User: I have a nanobody designed against a NIPSNAP family protein from Chryseobacterium.

Target: MYEISKENKQIFLDRFRDHALRIMKKYSFTIVSIWESEFNEKTEFVYLLEWKDENVMKTAWQGFMTDKEWKDIKMQTAKQYGNFVNEIEDRILKLTDFSPEKRLLK

Starting nanobody: DVQLQASGGGSVQAGGSLRLSCVASQNIDDLPLIGWYRQVPGSQRERVALIIDLGPTIAGSVEGRFTISRDNAKNSIYLQMNNLKPEDSAVYYCRAALGLTYWGQGTQVTVSS

Backbone model:
């Protein structure tokens, strides 16, 4: 979950759609769904990832965050528009054995 | 895992200054979030100052008094706290995010009247 500024919400969404999704695929990210919300006067961007295990997740995140193209894109948008992220929150969710779906992707 | 070591806390009189340091086990530029939170006993941890991506975000209550900075060669961030007030007394925690959240051990800051 990313808490983003209202003023720059669309710039954040466009960067994620046009660049982050493509680059994440290079590092084997599996994105289940992506949501935006307004909650307690905060603008939030939320996405759910599916991982085989925690080690695969950690390796993928390290690769994505050290990716030169992604780092350059973040630098370019920061120079043009400033910062639009105020907070990052994360949670590990464990699928229960009584969930209707054993895997979240079709 | 990201390891974080916080230091630099202590006691000062109101109007004084302190500088907190946090050393990470990896390059700061590779972390989507690193920064400082604080907690008064009986309360939740509150955001103080963060570096997210390439820029700082400062909590309004400390704007103009606190400054966050980084030294990538030392894998470190710093919180420069100026014009300290008794209400700034808390345990200060370093946090990093990289898919998961990692916390350092707290460092106590005490500001006396």
């Amino acid at each position: 979950m990313y808490e983003i500024s209202k003023e720059n919400k669309q710039i954040f969404l466009d960067r994620f759609r046009d660049h982050a999704l493509r680059i994440m695929k290079k590092y084997s990210f599996t994105i289940v769904s992506i949501w935006e919300s307004e909650f307690n006067e905060k603008t939030e961007f939320v996405y759910l990832l599916e991982w085989k295990d925690e080690n695969v997740m950690k390796t993928a995140w390290q690769g994505f965050m050290t990716d030169k193209e992604w780092k350059d894109i973040k630098m370019q948008t920061a120079k043009q528009y400033g910062n639009f992220v105020n907070e990052i929150e994360d949670r590990i969710l464990k699928l229960t054995d009584f969930s209707p779906e054993k895997r979240l992707l079709k | 895992d990201v390891q974080l070591q916080a230091s630099g806390g202590g006691s000062v009189q109101a109007g004084g200054s302190l500088r907190l340091s946090c050393v990470a086990s990896q390059n700061i530029d590779d972390l989507p979030l690193i920064g400082w939170y604080r907690q008064v006993p009986g309360s939740q941890r509150e955001r103080v100052a963060l570096i997210i991506d390439l820029g700082p975000t400062i909590a309004g209550s400390v704007e103009g008094r606190f400054t966050i900075s980084r030294d990538n060669a030392k894998n470190s961030i710093y919180l420069q706290m100026n014009n300290l007030k008794p209400e700034d007394s808390a345990v200060y925690y370093c946090r990093a995010a990289l898919g998961l959240t990692y916390w350092g051990q707290g460092t106590q800051v005490t500001v006396s009247s």

How does it sit on the target?

Advisor: Every structure and outcome here is computed, with nothing measured. Numbering runs sequentially along each chain, without an antibody scheme.

The nanobody spans a strand and nearby helices. In CDR3, R95 forms salt bridges with target E87 and D90 and hydrogen-bonds to the backbone of target I88, while T101 hydrogen-bonds to target D90. Binder L98 and L100 cover largely hydrophobic patches. In CDR2, I52 lies along the strand and D53 pairs with target R15 and K74. CDR1 mostly meets the helices, and framework residues D1, Y37 and R47 add polar contacts.

This design is our first reference, the running best against which a round is compared.

User: The first round changes the binder's D to E at position 53, G to V at position 55 and L to Y at position 100. What happens?

Advisor: Beforehand, D53 bridges target R15 and K74, G55 grazes target N83, and L100 rests against target E54, M57 and I92. The variant is predicted to bind more tightly and becomes the reference. V55 covers target A78, G82 and N83, whereas E53 loses the K74 salt bridge and Y100 the E54 contact. Valine's added packing may explain the gain, though no change is isolated.

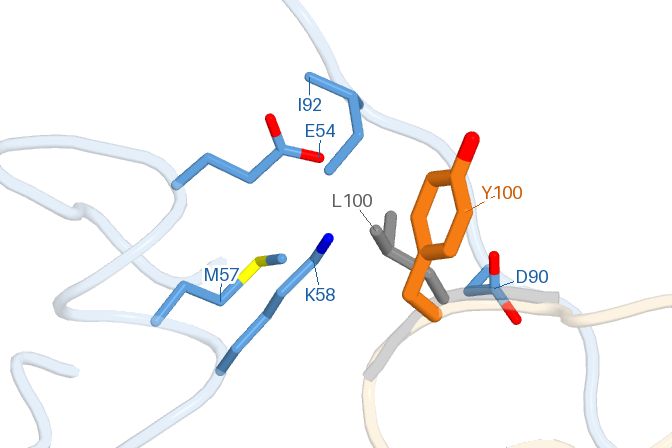
L to Y at position 100 near target E54, M57 and I92, with the old side chain gray, the new one orange and target residues blue. Each close-up shows one of several predicted models, with close polar atoms joined by dashes; the discussion ignores those that don't recur across predictions.

User: What about D to S at position 29 with I to L at position 52?

Advisor: D29 brushes target K71, and I52 lies on target V85, N86 and I88. This pair is predicted to bind more weakly and is dropped. S29 stays peripheral, and L52 keeps those neighbors while adding target E87, so the contacts don't explain the loss.

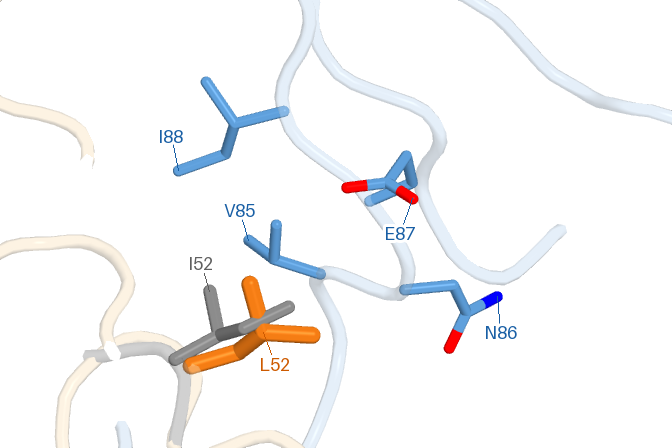
I to L at position 52 beside target V85, N86, E87 and I88.

User: And L to E at position 54 with R to K at position 95?

Advisor: L54 leans on target M75, while R95 holds target E87, I88 and D90. The design is predicted to bind more weakly, so the reference stands. E54 finds no stable partner, and K95 misses D90. Either could matter: glutamate suits a methionine surface poorly, and lysine spans two acids less readily than arginine.

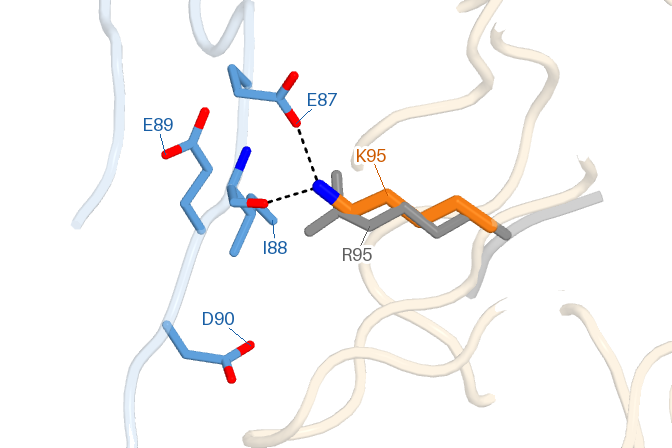
R to K at position 95 near target E87, I88 and D90.

User: How about V to N at position 55 and G to L at position 99?

Advisor: V55 covers target A78, G82 and N83, and G99 skims target W61 and D90. With both changes, the nanobody is predicted to bind more weakly, and neither is kept. N55 trades A78 for a hydrogen bond to the G82 backbone. L99 meets target M57, K58 and W61, but the salt bridges from D1 to target K58 and R95 to target D90 disappear. Added bulk may displace its neighbors.

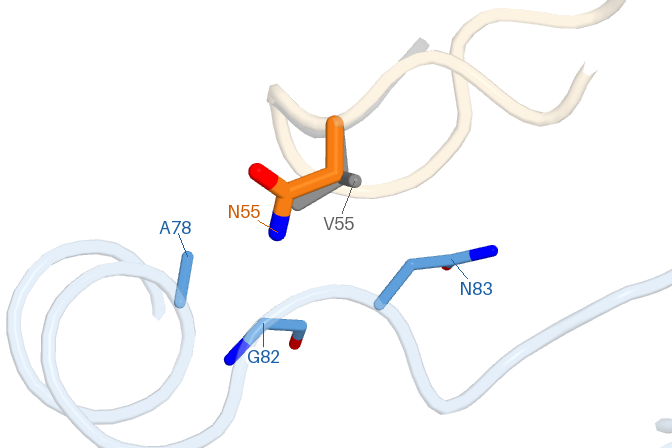
V to N at position 55 beside target A78, G82 and N83.

User: What does P to Q at position 32 do?

Advisor: P32, in CDR1, sits against target M65. The glutamine version is predicted to bind more tightly and is the new reference. Q32 retains M65, adds target W61 and hydrogen-bonds to target Y2. Its longer side chain probably supplies packing while delivering an amide to the tyrosine.

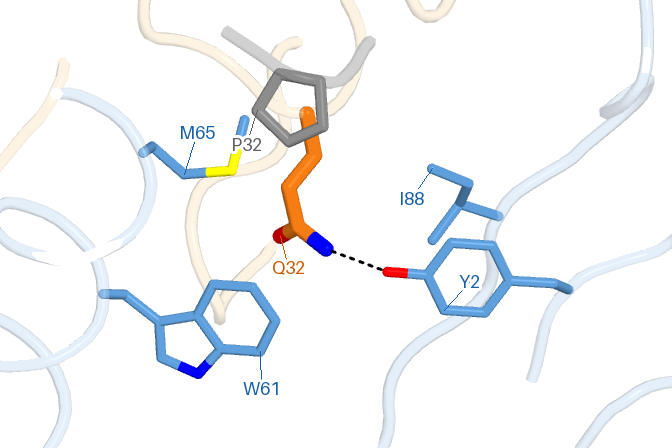
P to Q at position 32 among target Y2, W61 and M65.

User: And D to G at position 29?

Advisor: D29 only grazes target K71. Predicted binding is about the same, so the reference keeps aspartate. G29 is equally marginal, suggesting that this side chain contributes little.

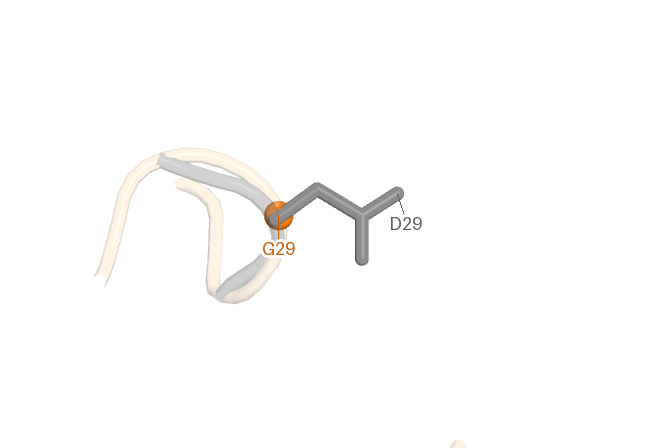
D to G at position 29, with no target residue near enough to draw.

User: What follows from Q to I at position 32 with R to V at position 95?

Advisor: Q32 engages target Y2, W61 and M65, and R95 grips target E87, I88 and D90. The result is predicted to bind more weakly and is set aside. I32 keeps the packing but cannot hydrogen-bond to Y2, and V95 makes no lasting contact. Both remove polar links, so they may share the blame.

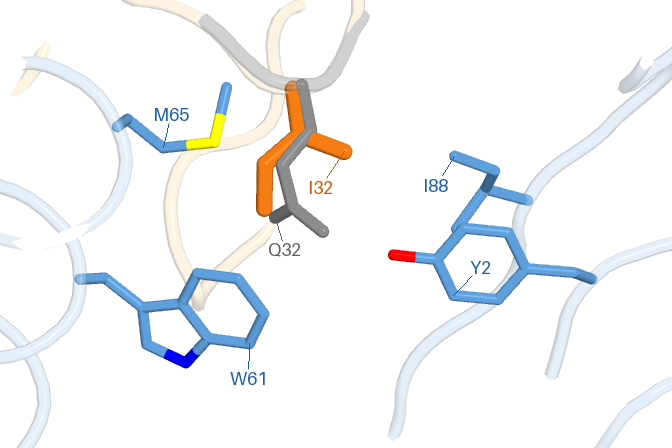
Q to I at position 32 near target Y2, W61 and M65.

User: Take D to E at position 30, Q to D at position 32 and G to A at position 99.

Advisor: D30 touches target T66 and pairs with target K71. Q32 meets target Y2, W61 and M65, while G99 brushes target M57, W61 and D90. This combination is predicted to bind far more weakly and is discarded. D32 gains a salt bridge to target K74 but loses Y2 and W61, and E30 loses K71. A99 contacts W61, while binder R95 releases D90. The losses plausibly add up.

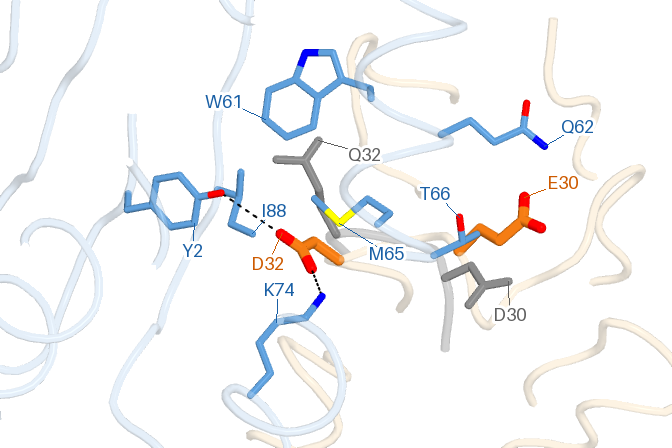
Q to D at position 32 and D to E at position 30, near target Y2, M65, T66 and K74.

User: What about T to N at position 57?

Advisor: T57, in CDR2, lightly touches target N83, V85 and N86. The variant is predicted to bind about as tightly, leaving the reference in place. N57 hydrogen-bonds to N86, perhaps merely replacing a bond to water.

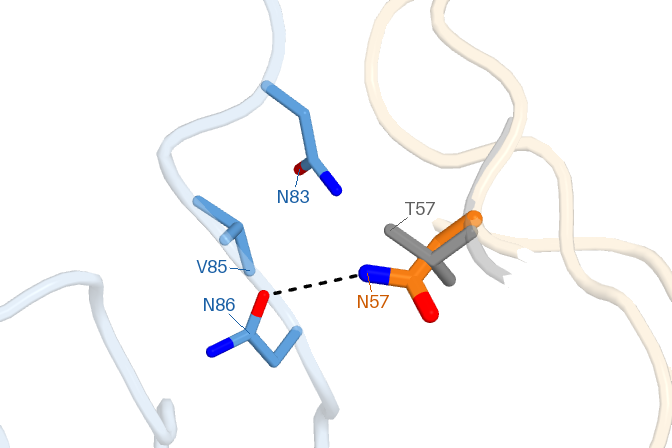
T to N at position 57 beside target N83, V85 and N86.

User: Next come L to W at position 31, L to Y at position 50 and Y to Q at position 102.

Advisor: All three make glancing contacts: L31 with target M65, L50 with target N86 and E87, and Y102 with target K58. The new design is predicted to bind more weakly and is not kept. Y50 bonds to the N86 backbone, while W31 and Q102 remain marginal. Hydrogen bonds from Q26 to target Q62 and Y37 to target E87 vanish, which may outweigh that gain.

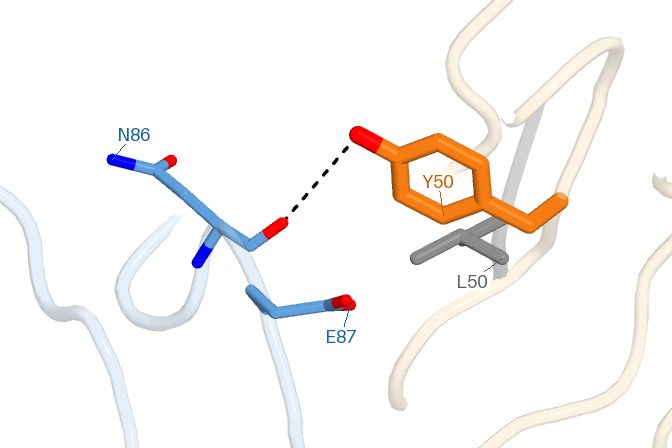
L to Y at position 50 near target N86 and E87.

User: How does L to R at position 33 fare?

Advisor: L33 rests on target I88. With arginine, the nanobody is predicted to bind far more weakly, so leucine stays. R33 takes over target E87 and the I88 backbone, while binder R95 loses both, along with target D90, and turns to target E89. The two arginines appear to compete for one site.

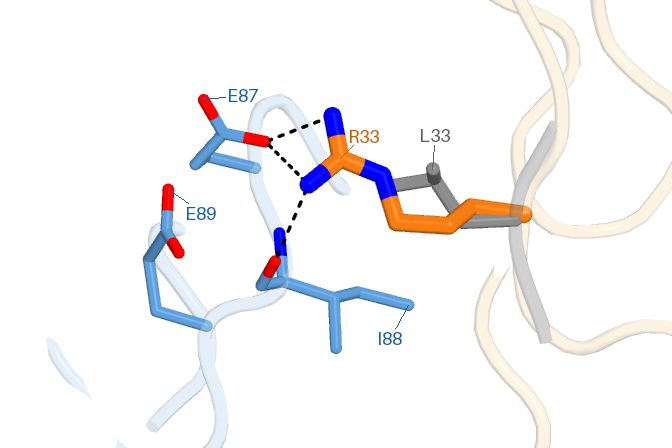
L to R at position 33 beside target E87, I88 and E89.

User: And I to R at position 52, E to W at position 53 and L to Y at position 98?

Advisor: I52 lines target V85 through I88, E53 engages target R15 and K74, and L98 covers target W61 and M65. This variant is predicted to bind far more weakly and is dropped. It cannot be placed reliably on the target, so its contacts are unknown. Three larger side chains may simply not fit.

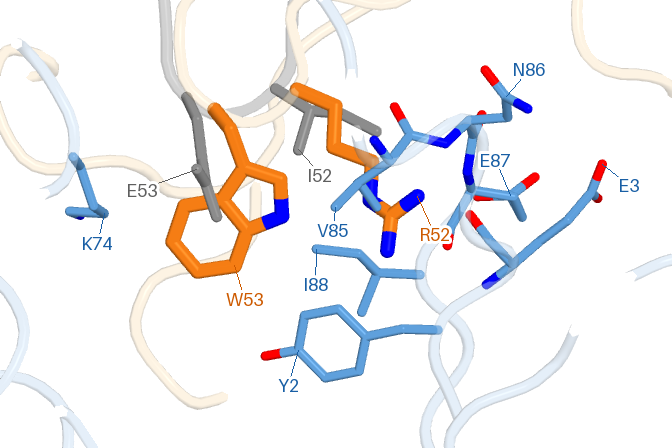
I to R at position 52 and E to W at position 53, overlaid on the earlier design's pose near target K74 and V85 through I88.

User: What about G to I at position 99 alone?

Advisor: G99 skims target M57, W61 and D90. The isoleucine version is predicted to bind far more weakly, and glycine remains. I99 presses on target M57, K58 and W61, but binder D1, Q26 and R95 lose their links to target K58, Q62 and D90, respectively. The D90 bridge also breaks in the leucine and alanine variants, suggesting that a side chain here disturbs how CDR3 sits.

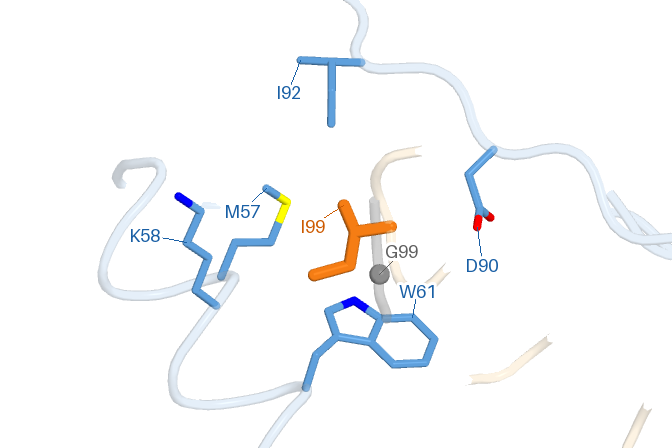
G to I at position 99 near target M57, K58, W61 and D90.

User: Consider L to T at position 33 with L to P at position 54.

Advisor: L33 contacts target I88, and L54 contacts target M75. The pair is predicted to bind more weakly, so both leucines stay. P54 reaches M75 and target A78, but T33 hardly meets I88. Binder E53 also leaves target K74, and R95 loses target E87. Reduced packing or a proline-altered loop could be responsible.

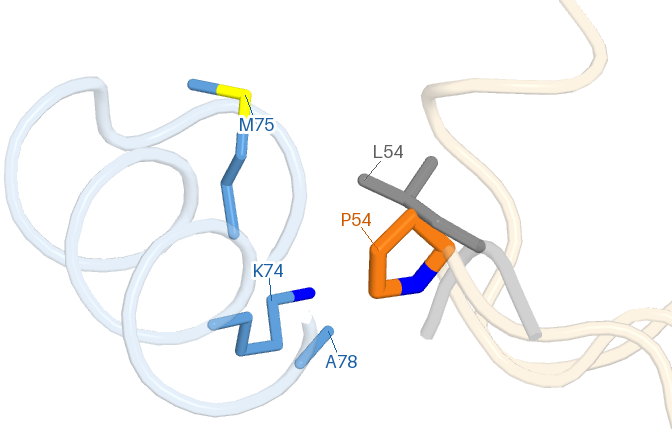
L to P at position 54 beside target K74, M75 and A78.

User: What does L to S at position 31 do?

Advisor: L31 makes only faint contact with target M65. The design is predicted to bind far more weakly and is rejected. S31 gains hydrogen bonds with target M65 and K74, but binder D30 loses target T66 and K71, and Q26 loses target Q62. Leucine may support the shape of CDR1, which would also fit the loss of that Q26 bond in the tryptophan variant.

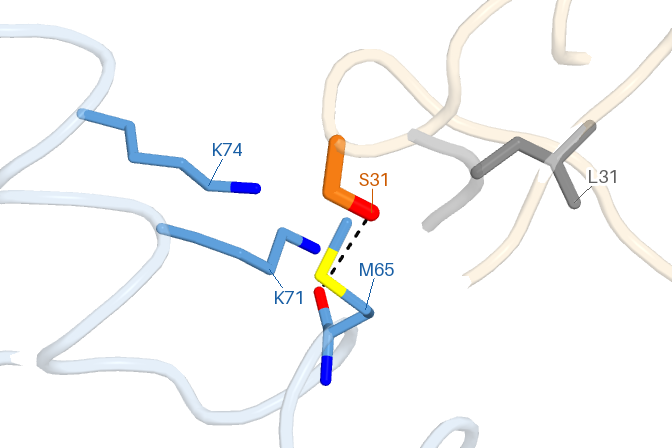
L to S at position 31 near target M65, K71 and K74, with the old binder overlaid on the new pose.

User: And V to F at position 55?

Advisor: V55 lies against target A78, G82 and N83. Predicted binding is essentially unchanged, and valine is retained. F55 touches the same residues, so valine probably already covers the useful surface.

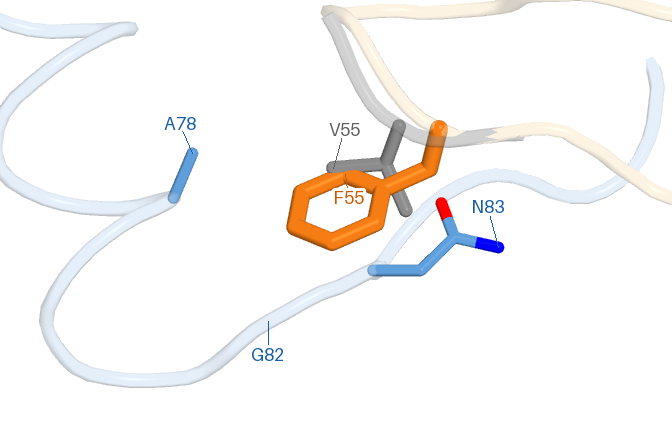
V to F at position 55 beside target A78, G82 and N83.

User: How about A to L at position 97 with Y to L at position 100?

Advisor: A97 has no persistent partner, and Y100 now rests only on target I92. This design is predicted to bind more tightly and becomes the reference. L97 reaches target I88 and D90, while the restored L100 contacts target E54, M57 and I92. Fuller CDR3 packing is the likely reason, though the two contributions cannot be separated.

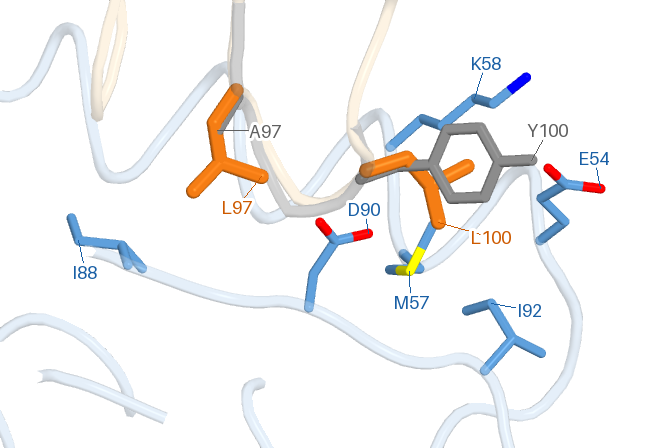
Y to L at position 100 and A to L at position 97, near target E54, M57, I88, D90 and I92.

User: What of E to D at position 53, L to F at position 97 and T to L at position 101?

Advisor: E53 pairs with target R15 and touches target K74, L97 covers target I88 and D90, and T101 hydrogen-bonds to D90. The variant is predicted to bind more weakly, so the reference holds. D53 pairs with K74 instead of R15, and F97 adds target W61. L101 loses the D90 bonds, and binder R95 lets go of I88 and D90. That thinner strand network probably contributes.

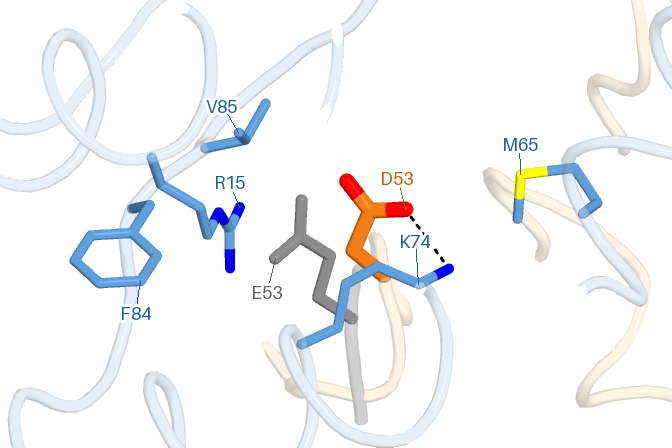
E to D at position 53 near target R15 and K74.

User: And T to N at position 57 with Y to S at position 102?

Advisor: T57 now sits against target N83, and Y102 grazes target K58. The pair is predicted to bind about as tightly as the reference and is not adopted. N57 hydrogen-bonds to target N83 and N86, S102 has no stable contact, and binder D1 comes close to the like-charged target E54. Again, extra bonds at position 57 bring no evident benefit.

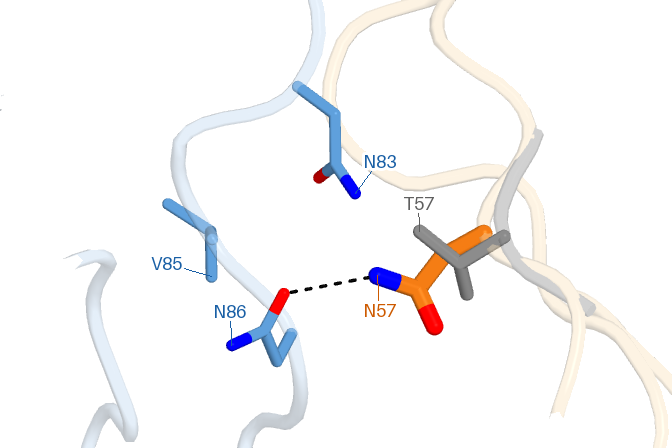
T to N at position 57 near target N83, V85 and N86.

User: Which design comes out best overall?

Advisor: The best is the current reference: DVQLQASGGGSVQAGGSLRLSCVASQNIDDLQLIGWYRQVPGSQRERVALIIELVPTIAGSVEGRFTISRDNAKNSIYLQMNNLKPEDSAVYYCRALLGLTYWGQGTQVTVSS

It carries P to Q at position 32, D to E at position 53, G to V at position 55 and A to L at position 97, with position 100 back to leucine. It is predicted to bind far more tightly than the start, with a confidently modelled interface.

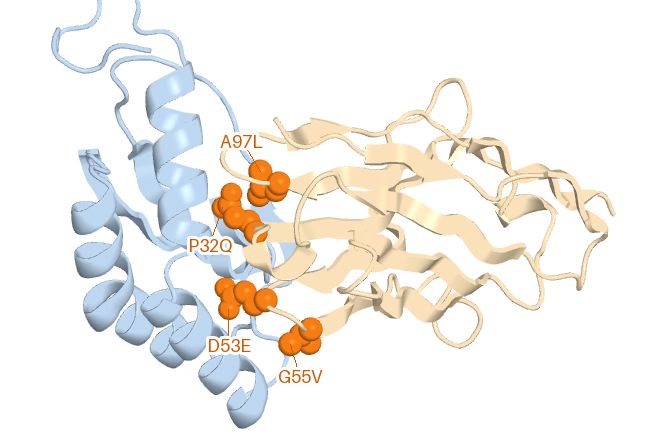
The final complex, with the target pale blue, the binder pale orange and side chains that differ from the start as orange spheres.

User: So what does this target want from a binder?

Advisor: The predictions favor a polar grip on the target's acidic strand, surrounded by moderate hydrophobic packing. Binder R95 spans target E87 and D90, supported by hydrogen bonds from binder Y37 and T101. Aliphatic side chains at binder positions 33, 52 and 97 line that strand, leucines at 54, 98 and 100 cover the helices, and valine or phenylalanine serves at 55. Glutamine at 32 combines packing with a bond to target Y2, while acids at 30 and 53 meet target K71 and R15.

They also favor keeping binder G99 and L31, which touch little but may shape their loops. Positions 29 and 57 tolerate the single changes tried. The models disfavor a competing arginine at 33, variants that shorten R95, and enlarging several interface residues at once. Above all, they favor new contacts that leave the existing salt bridges and hydrogen bonds along the strand intact.